# Redesigning a nanobody against a bacterial helix-turn-helix domain protein

The target is a helix-turn-helix domain protein from bacteria.

Target sequence: MKAARLETSPRLQRVLDYLSDGREHSTLDIVVGASVCAVNSCIAELRANGYHITCRREGDVWLYRLVARAEAA

Starting nanobody, numbered sequentially along the chain: QVQLQESGGGLVQAGGSLRLSCATSTHLSDLRVVAWFRQAPGKEREFVAVLRLLIDRPDYANSVKNRFTISRDNAKNTVYLQMNSLKPEDTAVYYCAASEGVVISPRAEEFDNWGQGTQVTVSS

The two are predicted to dock like this:
């Protein structure tokens, strides 16, 4: 998969910065806090850029958390 | 290299307030993260507050939440820490730290640009 490059994507940078507190955030939290619309795409692209982002469900809500950066080659 | 200069420290009575300033040598738009840390004698530097400039989002250590406020003034290239309801345990040297890149977790070792520190002493 050819994801958008992090250094040229303001939306990916905002999502990365929002998740950088290491806490769990809902999809809606990310929409509001990082000013993005397509959270699923942003998460997939960040993962492709080497970031380890977990996802779990609590009730009807999905929670995302940035853990540790996977080594990028 | 970004140079940082803290000011505004001093001696204050418990329950009082101080505002710390961190003047930066570059425009704040050139930075991504500015944070405040503090270090009491014989202790490790601990996180106090962070401002993630790209998304204009503050975050705080639990021990200072609702008492301290981090903010900025782009025209003055300065970040502030407003400290209210001060307690003797807030006594420490307060350091400003900055990064031009993303900081995943605001730990001291994630920053390579530091000020010299300003002493805050809270008397009981």
């Amino acid at each position: 998969m050819k994801a958008a490059r992090l250094e040229t994507s303001p939306r990916l940078q905002r999502v990365l910065d929002y998740l950088s507190d290491g806490r769990e955030h809902s999809t809606l939290d990310i929409v509001v806090g990082a000013s993005v619309c397509a959270v699923n795409s942003c998460i997939a692209e960040l993962r492709a850029n080497g970031y380890h982002i977990t996802c779990r469900r609590e009730g009807d809500v999905w929670l995302y958390r940035l853990v540790a950066r996977a080594e990028a080659a | 290299q970004v140079q940082l200069q803290e000011s505004g420290g001093g001696l204050v009575q418990a329950g009082g307030s101080l505002r710390l300033s961190c003047a930066t040598s570059t425009h704040l738009s050139d930075l991504r993260v500015v944070a405040w840390f503090r270090q009491a004698p014989g202790k490790e530097r601990e996180f106090v507050a962070v401002l993630r400039l790209l998304i204009d989002r503050p975050d705080y250590a639990n021990s200072v939440k609702n008492r301290f406020t981090i903010s900025r003034d782009n025209a003055k290239n300065t970040v502030y820490l407003q400290m209210n309801s001060l307690k003797p345990e807030d006594t420490a040297v307060y350091y400003c730290a900055a990064s031009e890149g993303v900081v995943i977790s605001p730990r001291a070792e994630e920053f390579d640009n530091w000020g010299q520190g300003t002493q805050v002493t809270v008397s009981s």

Every structure and binding change here is a computational prediction, and none has been confirmed by measurement.

Step 1. Carrying R52K+D59G+I104E, the nanobody is predicted to bind less well than the running best, which for now is the starting design. In CDR2, R52 hydrogen-bonds to the backbone of target S20 and D59 forms a salt bridge with target R23; in CDR3, I104 rests against target L66. The replacements shorten one side chain, remove another and put a charge where a hydrophobic contact was. Any of these could hurt, and the variant finds no reliable pose to tell them apart.

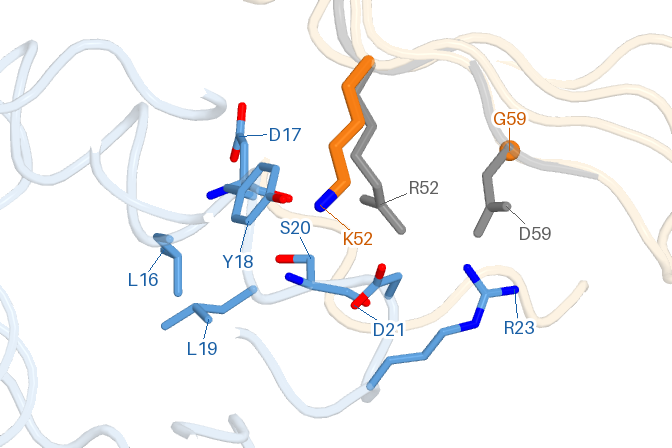
R52K and D59G overlaid on the earlier pose near target S20, D21 and R23, with old side chains gray, new ones orange and target residues blue. In every panel, a dashed line is a polar contact in that particular model; the discussion ignores those that don't recur across predictions.

Step 2. In simulations of the complex, the R32A variant is predicted to bind less favorably than the running best. R32, in CDR1, lies against a target helix, forming a salt bridge with D17 and a hydrogen bond to the backbone of Q13. Alanine offers neither the charge nor the reach, and its pose is uncertain. Since nothing else changes, this is good evidence that the arginine matters.

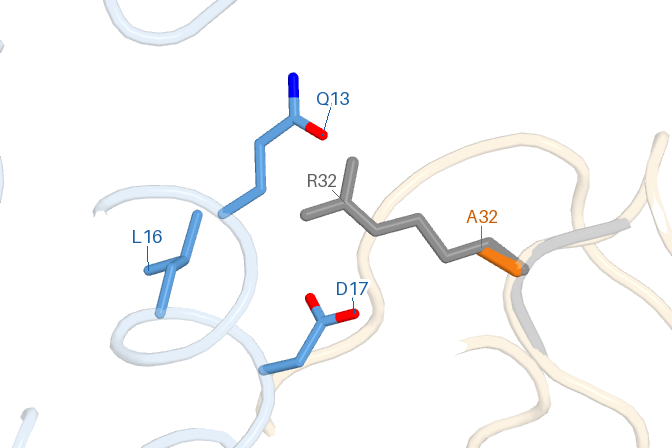
R32A overlaid on the earlier pose beside target Q13, L16 and D17.

Step 3. R57P leaves the nanobody a weaker predicted binder. R57, in CDR2, leans on target Y18 and pairs with target D21, though it also sits near the like charge of target R23. Proline gives up the salt bridge and constrains the backbone, either of which might explain why no dependable pose emerges.

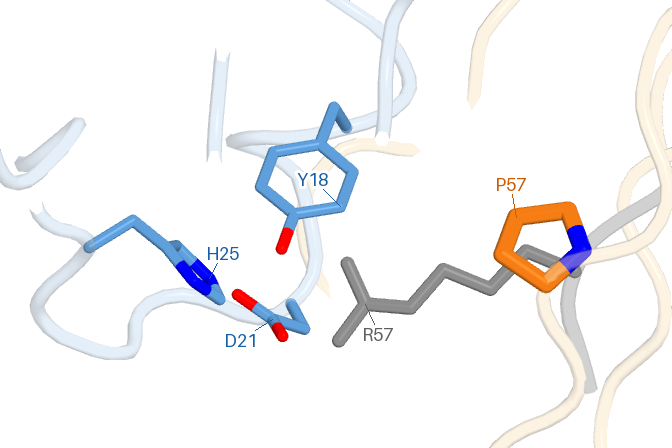
R57P overlaid on the earlier pose beside target Y18, D21 and H25.

Step 4. I55R+R57W+D59G is predicted to weaken binding. The nanobody's I55 makes nonpolar contact with target R14, D17 and Y18, so an arginine there would bring positive charge close to R14. The other replacements remove the charges that pair with target D21 and R23. With the pose unresolved, these remain possible causes only.

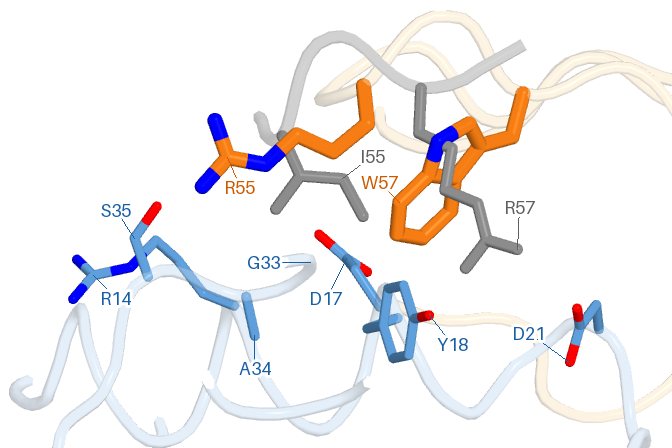
I55R and R57W with target R14, D17, Y18 and D21.

Step 5. The modelled interface of R32Y+I104A+S105G is likely worse than that of the running best. Tyrosine cannot reproduce the salt bridge from R32 to target D17, and alanine has less surface than I104 to offer target L66. S105, in CDR3, only grazes target S20. The variant cannot be placed with confidence, and no single replacement can be blamed.

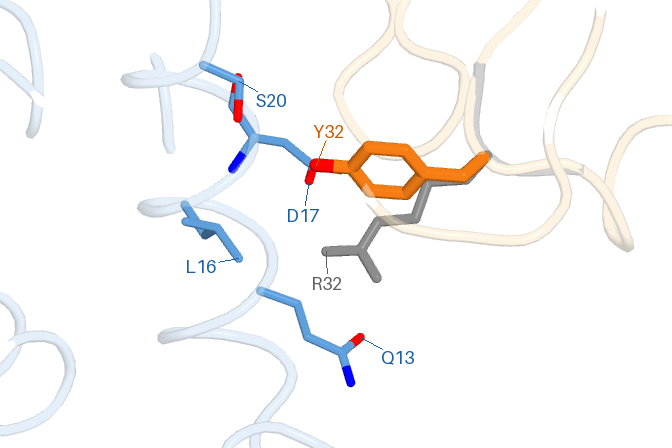
R32Y overlaid on the earlier pose beside target Q13 and D17.

Step 6. With R57H, the nanobody's predicted binding is impaired, and its pose is uncertain. Histidine is shorter than arginine and mostly uncharged at neutral pH. Together with the proline result, this suggests that position 57 needs a long, positive side chain to lie along target Y18 and reach toward D21.

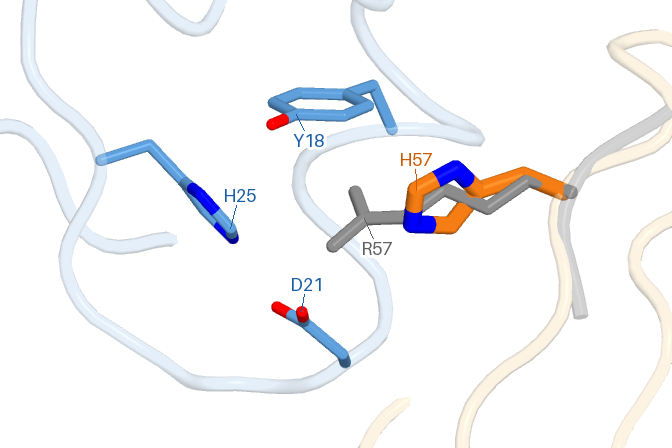
R57H with target Y18, D21 and H25.

Step 7. The V102I+I104A+S105Y variant is computed to bind less favorably than the running best. V102, in CDR3, touches target L16, and isoleucine is only a modest enlargement. Alanine again trims the side chain facing target L66, while tyrosine may crowd target S20. No trustworthy pose is available to test either idea, and the starting design remains the running best.

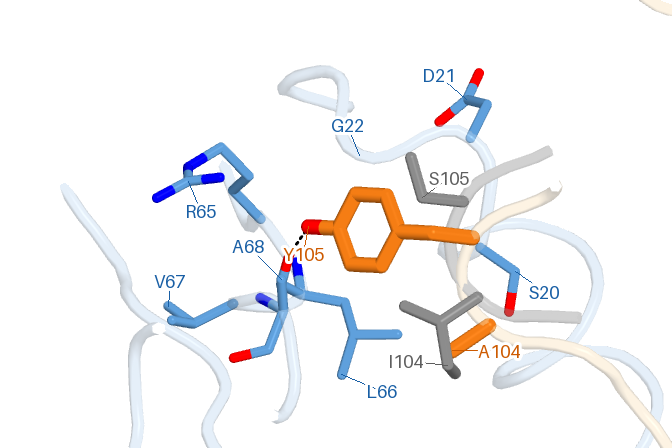
S105Y and I104A with target S20, G22, L66 and V67.

Step 8. S105G leaves the nanobody a stronger predicted binder. Where serine only brushed target S20, glycine forms a backbone-to-backbone hydrogen bond with it, and the nanobody's V102 gains contact with target D17. Losing the side chain probably lets CDR3 settle closer. The same replacement was part of step 5, where its companions apparently masked the benefit. S105G is carried forward.

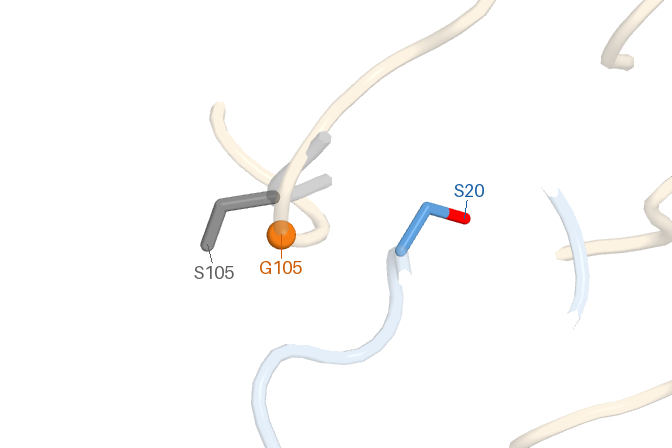
S105G beside target S20.

Step 9. R32K+L54V+V102S is predicted to weaken binding greatly. Lysine keeps the charge of R32 but may meet target D17 differently. Valine shortens L54, which lies against target Q13 and R14, and serine puts a small polar group where V102 touches target L16 and D17. The pose is unreliable, so lysine's own effect remains unknown.

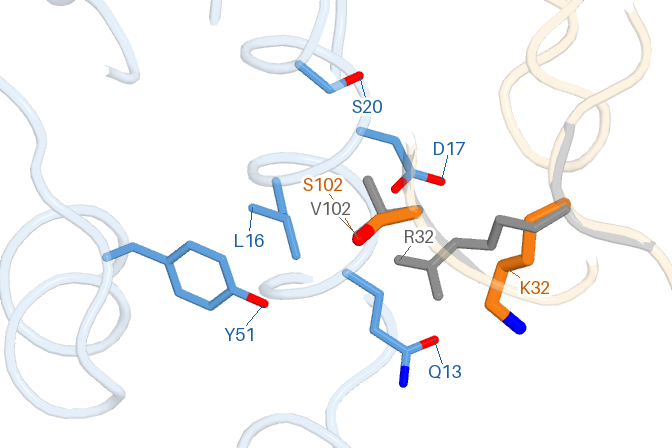
V102S and R32K overlaid on the earlier pose near target Q13, L16 and D17.

Step 10. The computed interface of R57V+D59Y+V102S is likely far worse than that of the running best. Here R57 hydrogen-bonds to target Y18 as well as pairing with D21, and valine can do neither. Tyrosine forfeits the salt bridge from D59 to target R23, and serine again reduces the nonpolar surface facing target L16. These losses plausibly add up, though no clear pose confirms it.

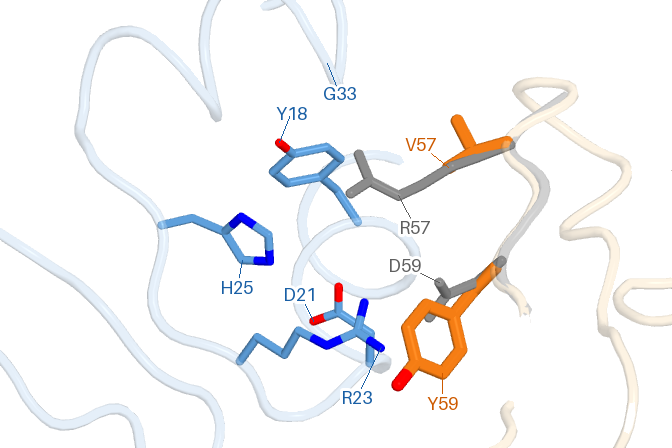
R57V and D59Y overlaid on the earlier pose near target Y18, D21 and R23.

Step 11. Carrying R32P+I55F+R57Y, the nanobody is severely impaired in predicted binding. The arginines that pair with target D17 and D21 both go, and a rigid ring replaces I55 against the target helix. The model finds no convincing pose. The lost charges may be explanation enough, so this says little about phenylalanine itself.

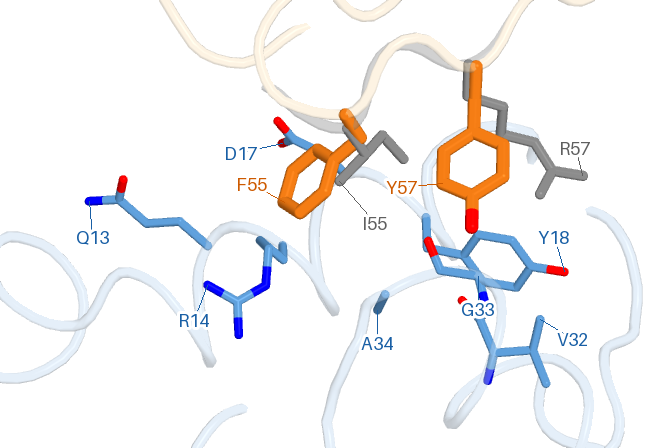
R57Y and I55F overlaid on the earlier pose near target R14, D17 and Y18.

Step 12. In simulations, the I55L variant is predicted to bind more favorably than the running best. Leucine keeps isoleucine's contacts with target R14, D17 and Y18, and its backbone now hydrogen-bonds to D17. The nanobody's R32 gains a hydrogen bond to target Q13, L54 meets D17 and I104 reaches V67, while R32 and V102 lose their packing against D17. Moving the side chain's branch point seems to reseat the interface a little. I55L joins the running best.

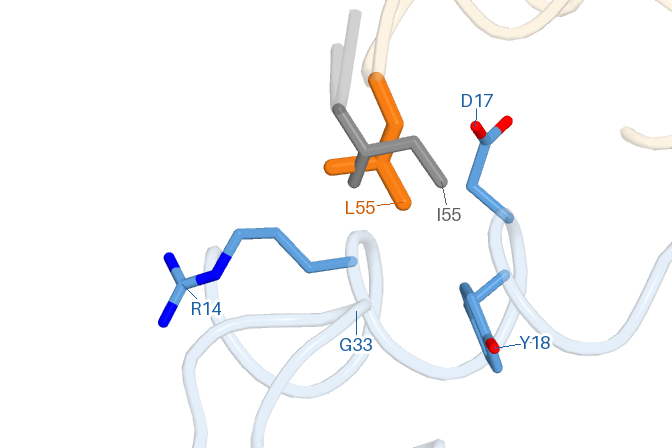
I55L with target R14, D17 and Y18.

Step 13. R52K+L55K+D59Y leaves the nanobody a much weaker predicted binder, with no settled pose. R52 hydrogen-bonds to both the backbone and side chain of target S20, an arrangement lysine would struggle to copy. The lysine at 55 would carry positive charge toward target R14, and tyrosine removes the acidic partner of target R23. Their separate costs are unknown.

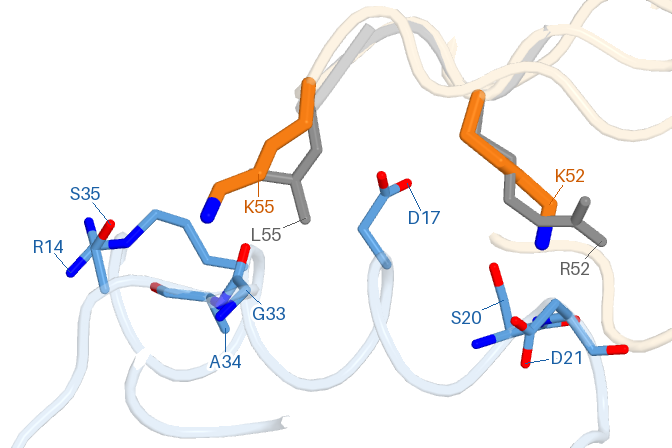
L55K and R52K overlaid on the earlier pose near target R14, D17, S20 and D21.

Step 14. R57K+V102M+I104W is predicted to strengthen binding. Tryptophan keeps the contacts of I104 with target L66, V67 and A68, extends to G22 and hydrogen-bonds to the L66 backbone. Methionine holds on to target L16 and adds S20. Lysine stays against target Y18 but, in this model, lacks arginine's hydrogen bond to it and the salt bridge with D21. The hydrogen bonds gained in step 12 also disappear. Broader CDR3 packing plausibly outweighs these losses, although no replacement is tested alone. All three are kept.

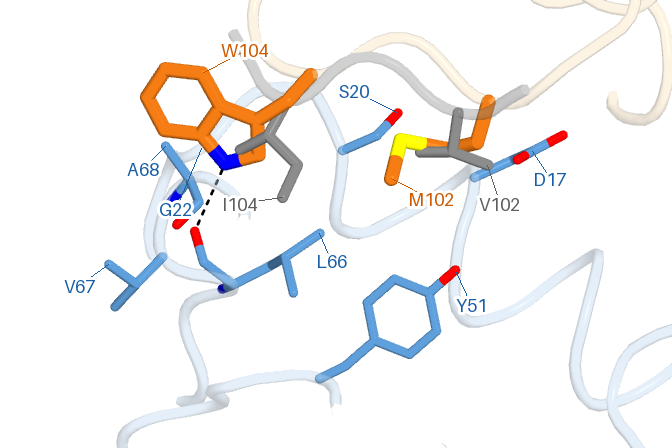
I104W and V102M with target S20, G22, L66, V67 and A68.

Step 15. The modelled interface with R107E is likely worse than that of the running best. R107, in CDR3, has only marginal contact with target A68, and glutamate makes no lasting contact at all. So small a change does not explain the result, though reversing the charge might affect the loop or longer-range electrostatics. R107 stays.

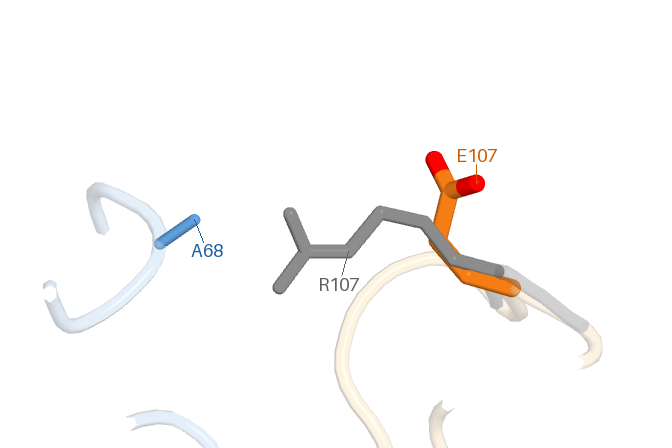
R107E near target A68.

Step 16. With D30N+L55V+A108V, the nanobody improves in predicted binding. Valine at 55 keeps target R14, lets go of D17 and Y18 and picks up A34, while the nanobody's W104 gains contact with target S20. Positions 30 in CDR1 and 108 in CDR3 make no persistent target contact before or after, so any effect they have is probably indirect. The contacts do not reveal which replacement helps, and all three are carried forward.

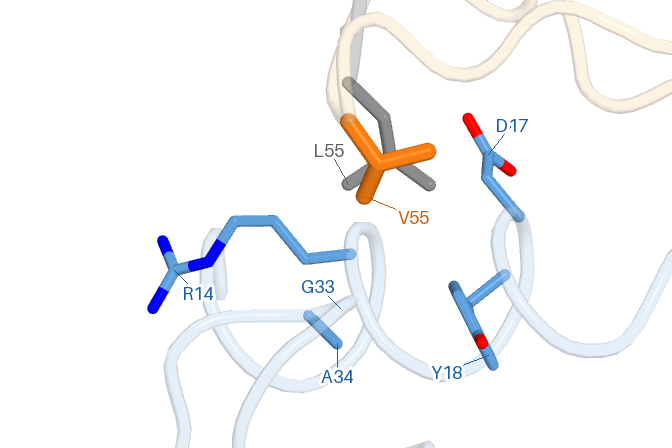
L55V with target R14, D17, Y18 and A34.

The design from step 16 is the best overall. It differs from the start by D30N+I55V+R57K+V102M+I104W+S105G+A108V, has a confidently modelled interface and is predicted to bind far better.

Final sequence: QVQLQESGGGLVQAGGSLRLSCATSTHLSNLRVVAWFRQAPGKEREFVAVLRLLVDKPDYANSVKNRFTISRDNAKNTVYLQMNSLKPEDTAVYYCAASEGMVWGPRVEEFDNWGQGTQVTVSS

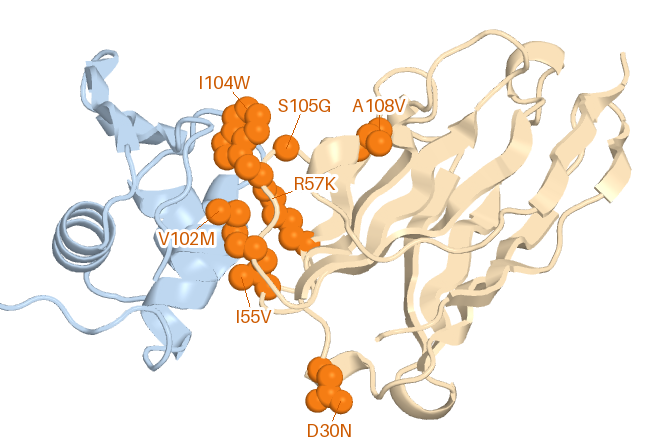
The final complex, with the target pale blue, the nanobody pale orange and side chains that differ from the start as orange spheres.

The predictions favor a binder that meets this target's charges with long, complementary side chains. That means arginine at 32 for target D17, and arginine or lysine at 57 for target Y18 and D21; K57 does form the D21 salt bridge in the final model. R52 at target S20 and D59 at target R23 also look worth keeping, although they were only replaced in combinations.

Around those pairs, the models favor aliphatic side chains: leucine at 54 against target Q13, and leucine or valine at 55 against target R14. In CDR3 they favor glycine at 105, for the backbone hydrogen bond to target S20, and, on the evidence of a joint change, methionine at 102 against target L16 and a large aromatic at 104 across target L66 to A68.

The clearest things to avoid are alanine at 32, proline or histidine at 57 and glutamate at 107, each predicted to weaken binding on its own. Positive charge at 55, serine at 102 and small or acidic residues at 104 appear only in unfavorable combinations, so they warrant caution on weaker evidence.